Interviewer: Which surface of the target does the binder cover?

Designer: The target is a Bradyrhizobium protein containing an RNA polymerase alpha subunit C-terminal domain. The binder, a nanobody, lies across its N-terminal stretch, a short helix with the following loop, and the end of a later helix. Every structure and outcome here is computed, so nothing said about binding is a measurement.

Interviewer: The target sequence is: MRVEAIQFSDETSLDQIDLPPRLRNALKIEGVETVGEVRNMADADLLSFQNLGAASVRHLRQLFGASRSDQRRKGRGGG

The starting nanobody, numbered sequentially along its chain, is: QVQLQESGGGLVQAGGSLRLSCAASGNTVSGKAYGWYRQAPGKEREFVAAILEGDVTVYADSVKGRFTISRDNAKNTVYLQMNSLKPEDTAVYYCASLEDGYWGQGTQVTVSS

Co-folded model of the target and the binder:
């Protein structure tokens, strides 16, 4: 059975989720506060954060889903 | 194709423990994100816990320190150990394959005072 649409809303505060301390601290230092903000960042942007490595970024994508920013790059900015 | 069967729910006194099981078929639990959500009467479903690649675990603040998510890759099963249960933990608990969007039918947990 599929439960649609309500894993996490974009408005969900990261404070409501007990993320591993390294992940939580890295996101807080950069001012990232919501699930929607994580979804709007490219993997490259997250990897630029102090103390965020590839495994941590992969965990964020497993928990919150794919990056909307990386998906937009596929469209070449469509300008 | 992915099927999830929850078990282990029931009635328990406050302060007690239960272990929920989620047997997966049609996909492996190894390396994929699985989790538990719950829904109490009159409330929205809420996140409870997840287990991610490398067995990294994530919990809702409301269950931190009381619940433990784990998995047994050989049995293709995800578990939720629930300790120090409170009446407010009363809900239907759903196992989920978070990356694939598949859910179980749910198992009732009722905590009496």
């Amino acid at each position: 059975m599929r439960v649609e649409a309500i894993q996490f809303s974009d408005e969900t505060s990261l404070d409501q989720i007990d993320l591993p301390p390294r992940l939580r601290n890295a996101l807080k230092i950069e001012g990232v506060e919501t699930v929607g903000e994580v979804r709007n960042m490219a993997d490259a942007d997250l990897l630029s954060f102090q103390n965020l490595g590839a495994a941590s970024v992969r965990h964020l994508r497993q928990l919150f889903g794919a990056s909307r920013s990386d998906q937009r790059r596929k469209g070449r900015g469509g300008g | 194709q992915v099927q999830l069967q929850e078990s282990g729910g029931g009635l328990v006194q406050a302060g007690g423990s239960l272990r929920l099981s989620c047997a997966a078929s049609g996909n492996t639990v190894s390396g994929k994100a699985y989790g538990w959500y719950r829904q109490a009467p009159g409330k929205e479903r809420e996140f409870v816990a997840a287990i991610l690649e490398g067995d990294v675990t994530v919990y809702a603040d409301s269950v931190k320190g009381r619940f433990t998510i784990s998995r047994d890759n050989a049995k293709n099963t995800v578990y939720l150990q629930m300790n120090s249960l409170k009446p407010e933990d009363t809900a239907v608990y759903y196992c989920a394959s978070l990356e694939d969007g598949y859910w179980g039918q749910g198992t009732q947990v009722t905590v009496s005072s």

How do they meet?

Designer: The binder's CDR2 lies against target Arg58, His59, Gln62 and Leu63, with Glu53 forming a salt bridge to Arg58. From the framework, Tyr37 meets target Gln7, Phe47 meets Phe8, and Lys64 pairs with Asp18. Each variant is compared with the parent, the best design so far.

Interviewer: What does Gly101 to Asp, in CDR3, do?

Designer: It is predicted to diminish binding. The glycine only grazes target Met1, Arg2 and Val3, and with aspartate the binder has no reliable placement. A buried charge or lost backbone freedom might be responsible, but the contacts cannot say.

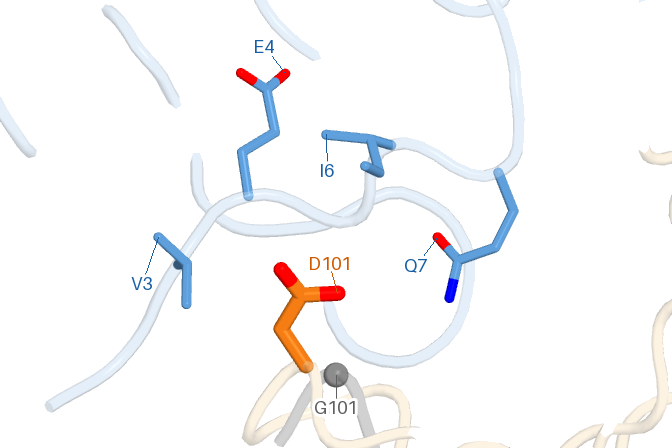
Gly101 to Asp near target Val3, Glu4, Ile6 and Gln7, with the old side chain in gray, the new in orange and target residues in blue. Only one of the repeated predictions is pictured each time, with dashes for its possible hydrogen bonds; the discussion ignores those that don't recur across predictions.

Interviewer: And Glu99 to Asp, in the same loop?

Designer: Predicted affinity is essentially unchanged. Both side chains hydrogen-bond to target Gln62 and rest against it, so the shorter acid apparently still reaches. The parent keeps glutamate.

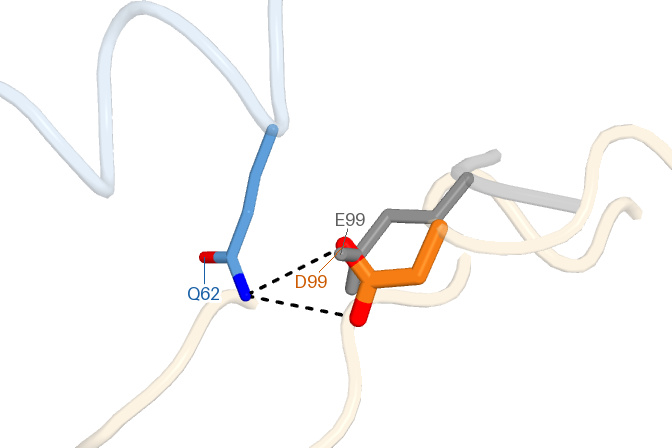
Glu99 to Asp beside target Gln62.

Interviewer: What about Val58 to Ser in CDR2?

Designer: That variant is predicted to bind more weakly. Valine sits against target Leu19 and Leu63, while the serine variant finds no dependable pose. A small, polar side chain probably covers those leucines poorly.

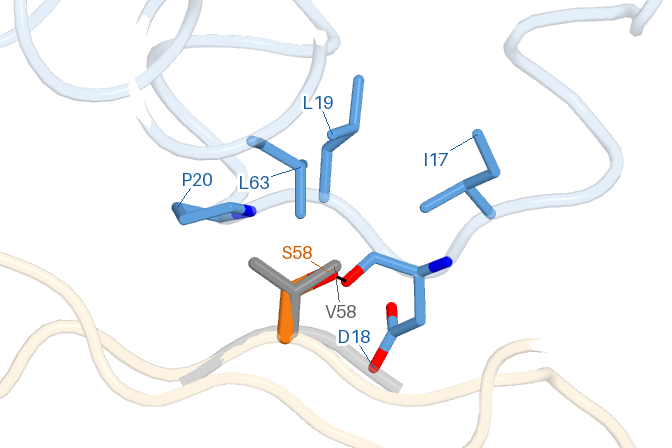
Val58 to Ser among target Ile17, Asp18, Leu19, Pro20 and Leu63.

Interviewer: How does Leu52 to Ile, also in CDR2, fare?

Designer: Predicted affinity falls. Leucine nestles against target His59, Gln62 and Leu63, and with isoleucine the complex becomes uncertain. The two are equal in size and similarly hydrophobic, but isoleucine branches closer to the backbone, which suggests that shape matters here.

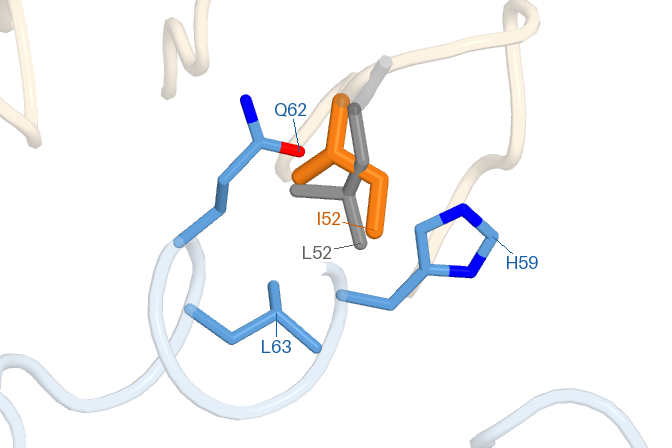
Leu52 to Ile facing target His59, Gln62 and Leu63.

Interviewer: Suppose Val58 to Leu comes with Asp100 to Asn in CDR3?

Designer: The pair gives a predicted loss. In the parent, Val58 contacts target Leu19 and Leu63 and Asp100 brushes Arg2; the variant has no clear binding arrangement. Leucine may crowd the site, or the missing charge may matter, and the effects cannot be separated.

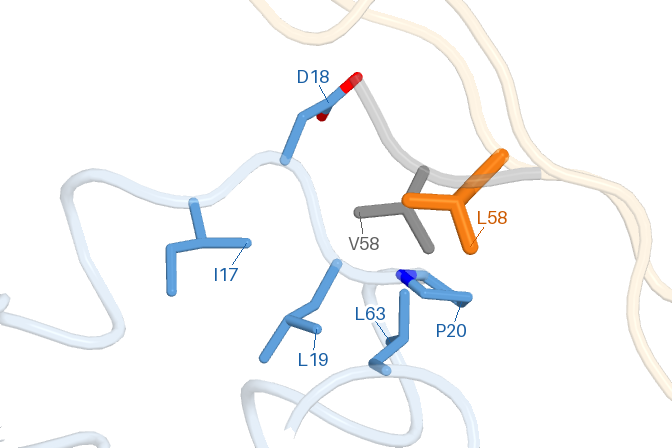
Val58 to Leu near target Ile17, Asp18, Leu19, Pro20 and Leu63.

Interviewer: And Val58 to Arg together with Leu98 to Ser in CDR3?

Designer: Predicted affinity falls steeply, and no convincing pose emerges. Arginine would bring a long, charged side chain to the target leucines that valine covers. Leu98 hydrogen-bonds to target Gln7 through its backbone, which serine could do too unless the loop shifts. Either substitution could contribute.

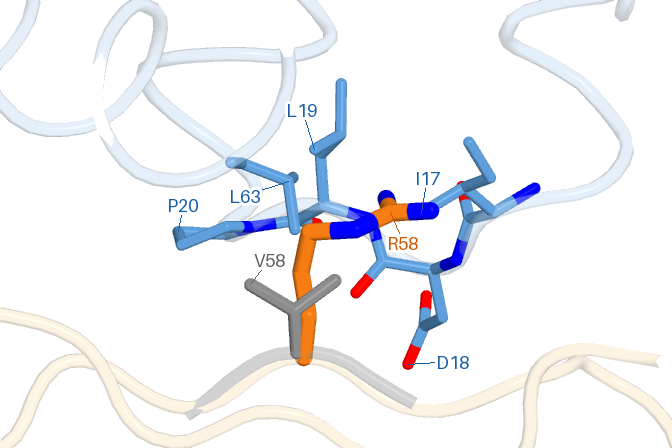
Val58 to Arg, overlaid on the parent's pose, with target Ile17, Asp18, Leu19, Pro20 and Leu63.

Interviewer: What happens with the binder's Tyr59 to His, in CDR2?

Designer: It is predicted to boost binding, and this variant becomes the parent. Either residue makes the same backbone-to-backbone hydrogen bond with target Asp18. The differences lie elsewhere: binder Asp61 now leans on Gln16 and is no longer close to the like charge of Asp18, while Trp103 gains contact with target Glu4. The benefit may therefore come from a small resettling of the binder.

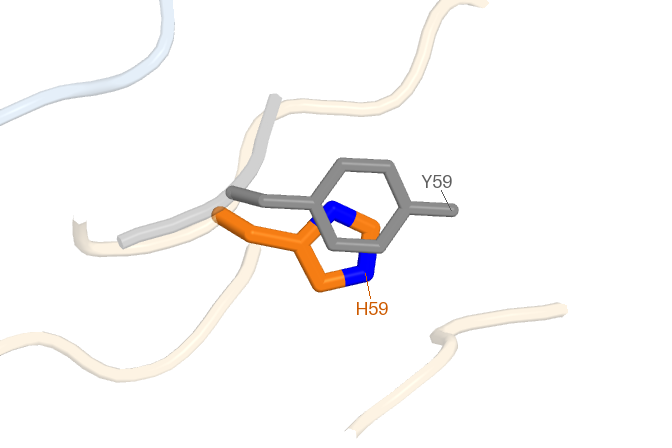
The binder's Tyr59 to His, with no target residue near enough to be drawn.

Interviewer: What does Ala33 to Ile do in CDR1?

Designer: Predicted binding stays about level, so the parent keeps alanine. Both residues touch target Gln62. Binder Glu53 gains a hydrogen bond to that glutamine, but Glu99 loses its hold on it, Val58 leaves target Leu63, and Asp61 is near Asp18 again. These changes seem to cancel.

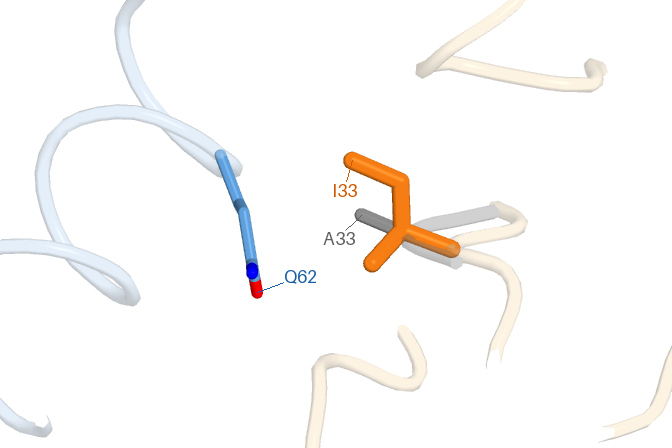
Ala33 to Ile next to target Gln62.

Interviewer: And Leu52 to Gly?

Designer: That is a large predicted loss. Glycine removes the side chain lying against target His59, Gln62 and Leu63, and the binder's position becomes unresolved. Taken with isoleucine, this suggests the spot needs both leucine's bulk and its shape.

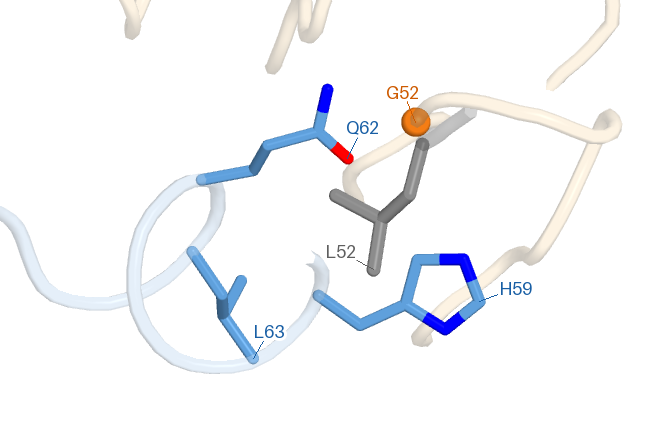
Leu52 to Gly, overlaid on the parent's pose, with target His59, Gln62 and Leu63.

Interviewer: How about Gly101 to Trp?

Designer: The variant is predicted to bind more weakly. Glycine skims target Arg2 and Glu4 in this parent, whereas tryptophan lies against Gln7. Meanwhile, binder Trp103 loses both its packing against Glu4 and its hydrogen bond to that residue's backbone. The large ring seems to make its own contact at a neighbor's expense.

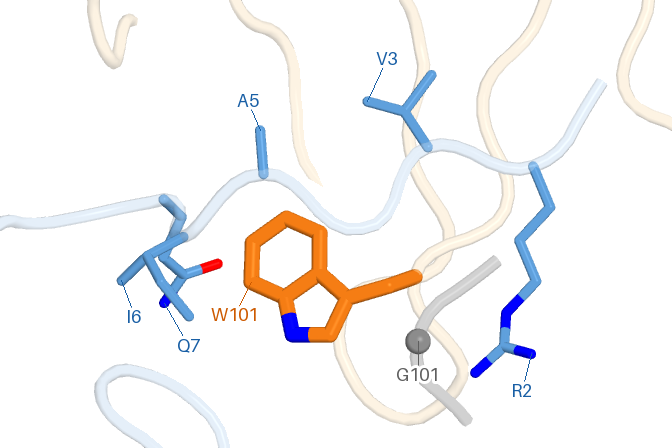
Gly101 to Trp near target Arg2, Val3, Ala5, Ile6 and Gln7.

Interviewer: What comes of Ala33 to Asp?

Designer: It is predicted to diminish binding sharply. Alanine rests on target Gln62, and aspartate leaves no trustworthy model of the complex. Since the larger isoleucine is tolerated, the likelier problem is charge, which is costly to shield from water in an interface.

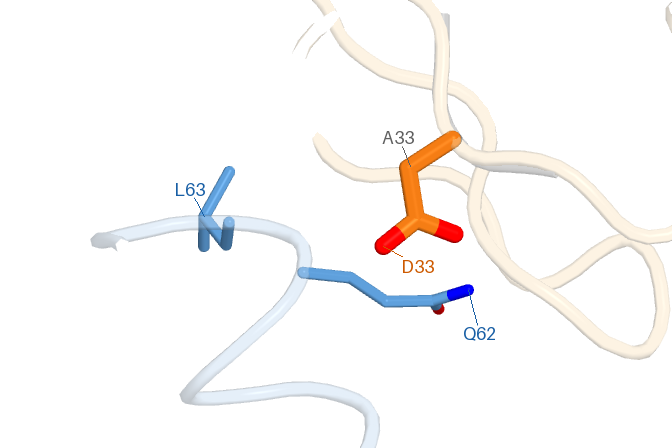
Ala33 to Asp, overlaid on the parent's pose, with target Gln62 and Leu63.

Interviewer: What about Thr57 to Leu in CDR2, combined with Tyr102 to Lys in CDR3?

Designer: Predicted affinity rises, and both substitutions pass into the new parent. Neither residue at position 57 makes a consistent contact with the target. Tyr102 lies against target Arg2, whereas lysine only grazes Val3. These contacts do not explain the predicted gain, and neither substitution can be credited alone.

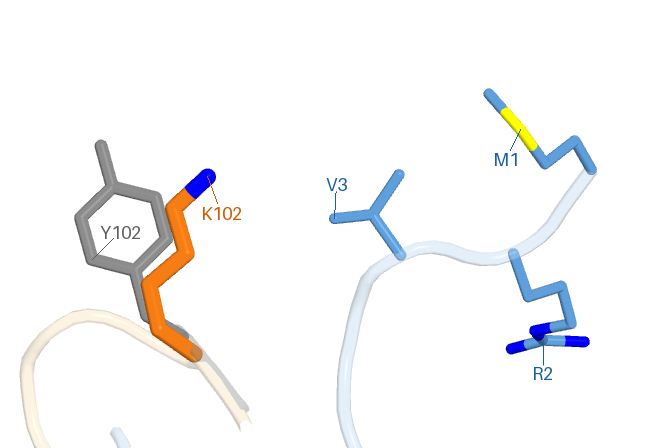
Tyr102 to Lys near target Met1, Arg2 and Val3.

Interviewer: And Tyr34 to Phe in CDR1?

Designer: It makes no appreciable difference to predicted binding, and tyrosine stays. Neither ring keeps a contact with the target, so the hydroxyl appears to add little to the interface.

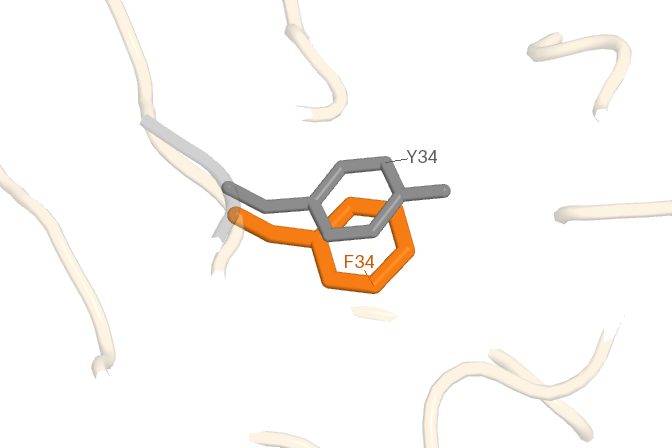
Tyr34 to Phe, with no target residue close enough to be shown.

Interviewer: How does Gly101 to Asn compare?

Designer: Predicted affinity holds steady, so the parent retains glycine. Glycine here lightly touches target Val3, Glu4 and Ala5, while asparagine settles against Val3. A modest, neutral side chain seems acceptable, which points to charge and bulk as the trouble with aspartate and tryptophan, although those have different parents.

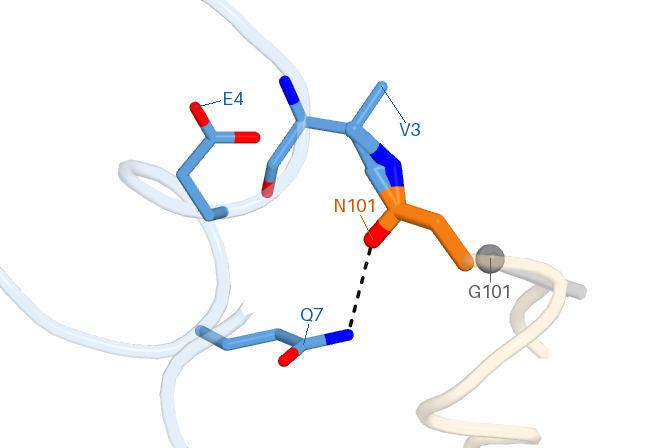
Gly101 to Asn beside target Val3, Glu4 and Gln7.

Interviewer: What of Ala50 to Leu with Val56 to Ser, both in CDR2?

Designer: Together they are predicted to bind much more weakly. In the parent, Ala50 just reaches target Leu63 and Val56 rests on target His59; the variant cannot be placed with confidence. Leucine might overfill a tight space and serine might weaken a nonpolar contact, but their shares are unknown.

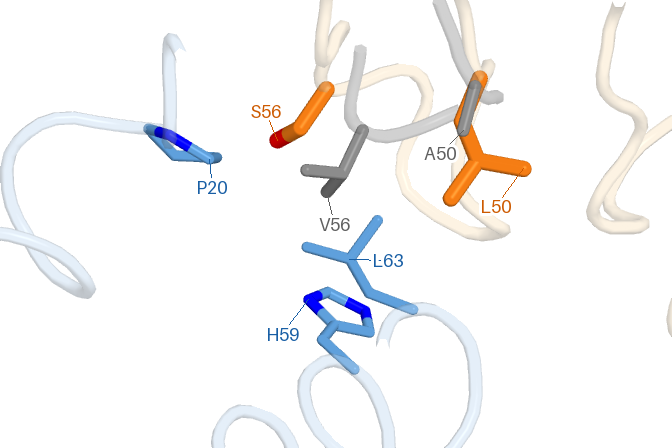
Val56 to Ser and Ala50 to Leu, with target Pro20, His59 and Leu63.

Interviewer: And Ala33 to Ile on the current parent?

Designer: Here it brings a predicted gain and is kept. Isoleucine contacts target Gln62 as alanine does, and again Glu53 gains a hydrogen bond to that glutamine while Glu99 lets go. Binder Leu52 also loses contact with it. The contacts do not settle why the outcome differs, but this parent carries Leu57 and Lys102, so the substitution's value may depend on its background.

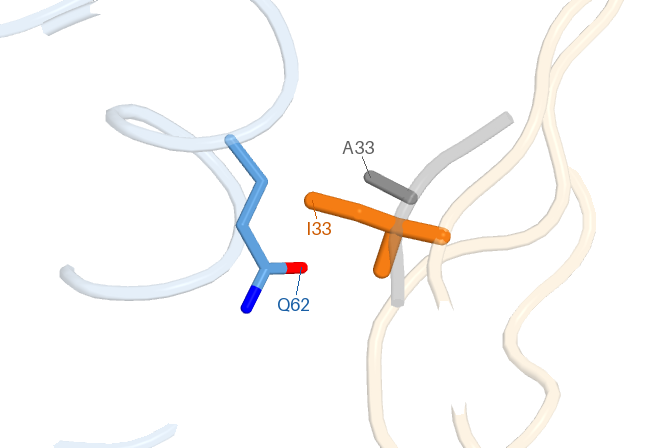
Ala33 to Ile against target Gln62.

Interviewer: Which design is best overall?

Designer: That last variant, carrying Ala33 to Ile, Thr57 to Leu, Tyr59 to His and Tyr102 to Lys. It is predicted to bind far more tightly than the starting nanobody, with moderate confidence in the interface.

Its sequence is: QVQLQESGGGLVQAGGSLRLSCAASGNTVSGKIYGWYRQAPGKEREFVAAILEGDVLVHADSVKGRFTISRDNAKNTVYLQMNSLKPEDTAVYYCASLEDGKWGQGTQVTVSS

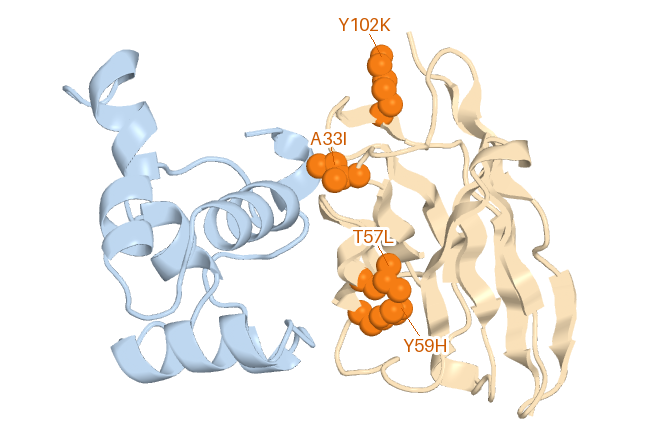
The final complex, with the target in pale blue, the binder in pale orange and side chains that differ from the start as orange spheres.

Interviewer: So what does this target want from a binder?

Designer: The predictions favor nonpolar side chains against its later helix: Ile33 on target Gln62, with Leu52 and Val56 on target His59. Beside them, the acidic Glu53 pairs with Arg58 and hydrogen-bonds to Gln62. The binder's aromatic framework residues cover the N-terminal stretch, with Tyr37 and Trp103 on Gln7, and Phe47 on Phe8 as well as Leu63. Target Asp18 takes a salt bridge from Lys64 and a backbone hydrogen bond from binder position 59, where histidine is preferred to tyrosine. Binder Asp61 holds Gln16, though it ends up near Asp18's like charge again.

The predictions also favor keeping Val58, despite its lack of a steady contact in the final model, and keeping Leu57 and Lys102 as a pair. They argue against aspartate at binder position 33, isoleucine or glycine at 52, serine at 58, aspartate or tryptophan at 101, and the combination of Leu50 with Ser56.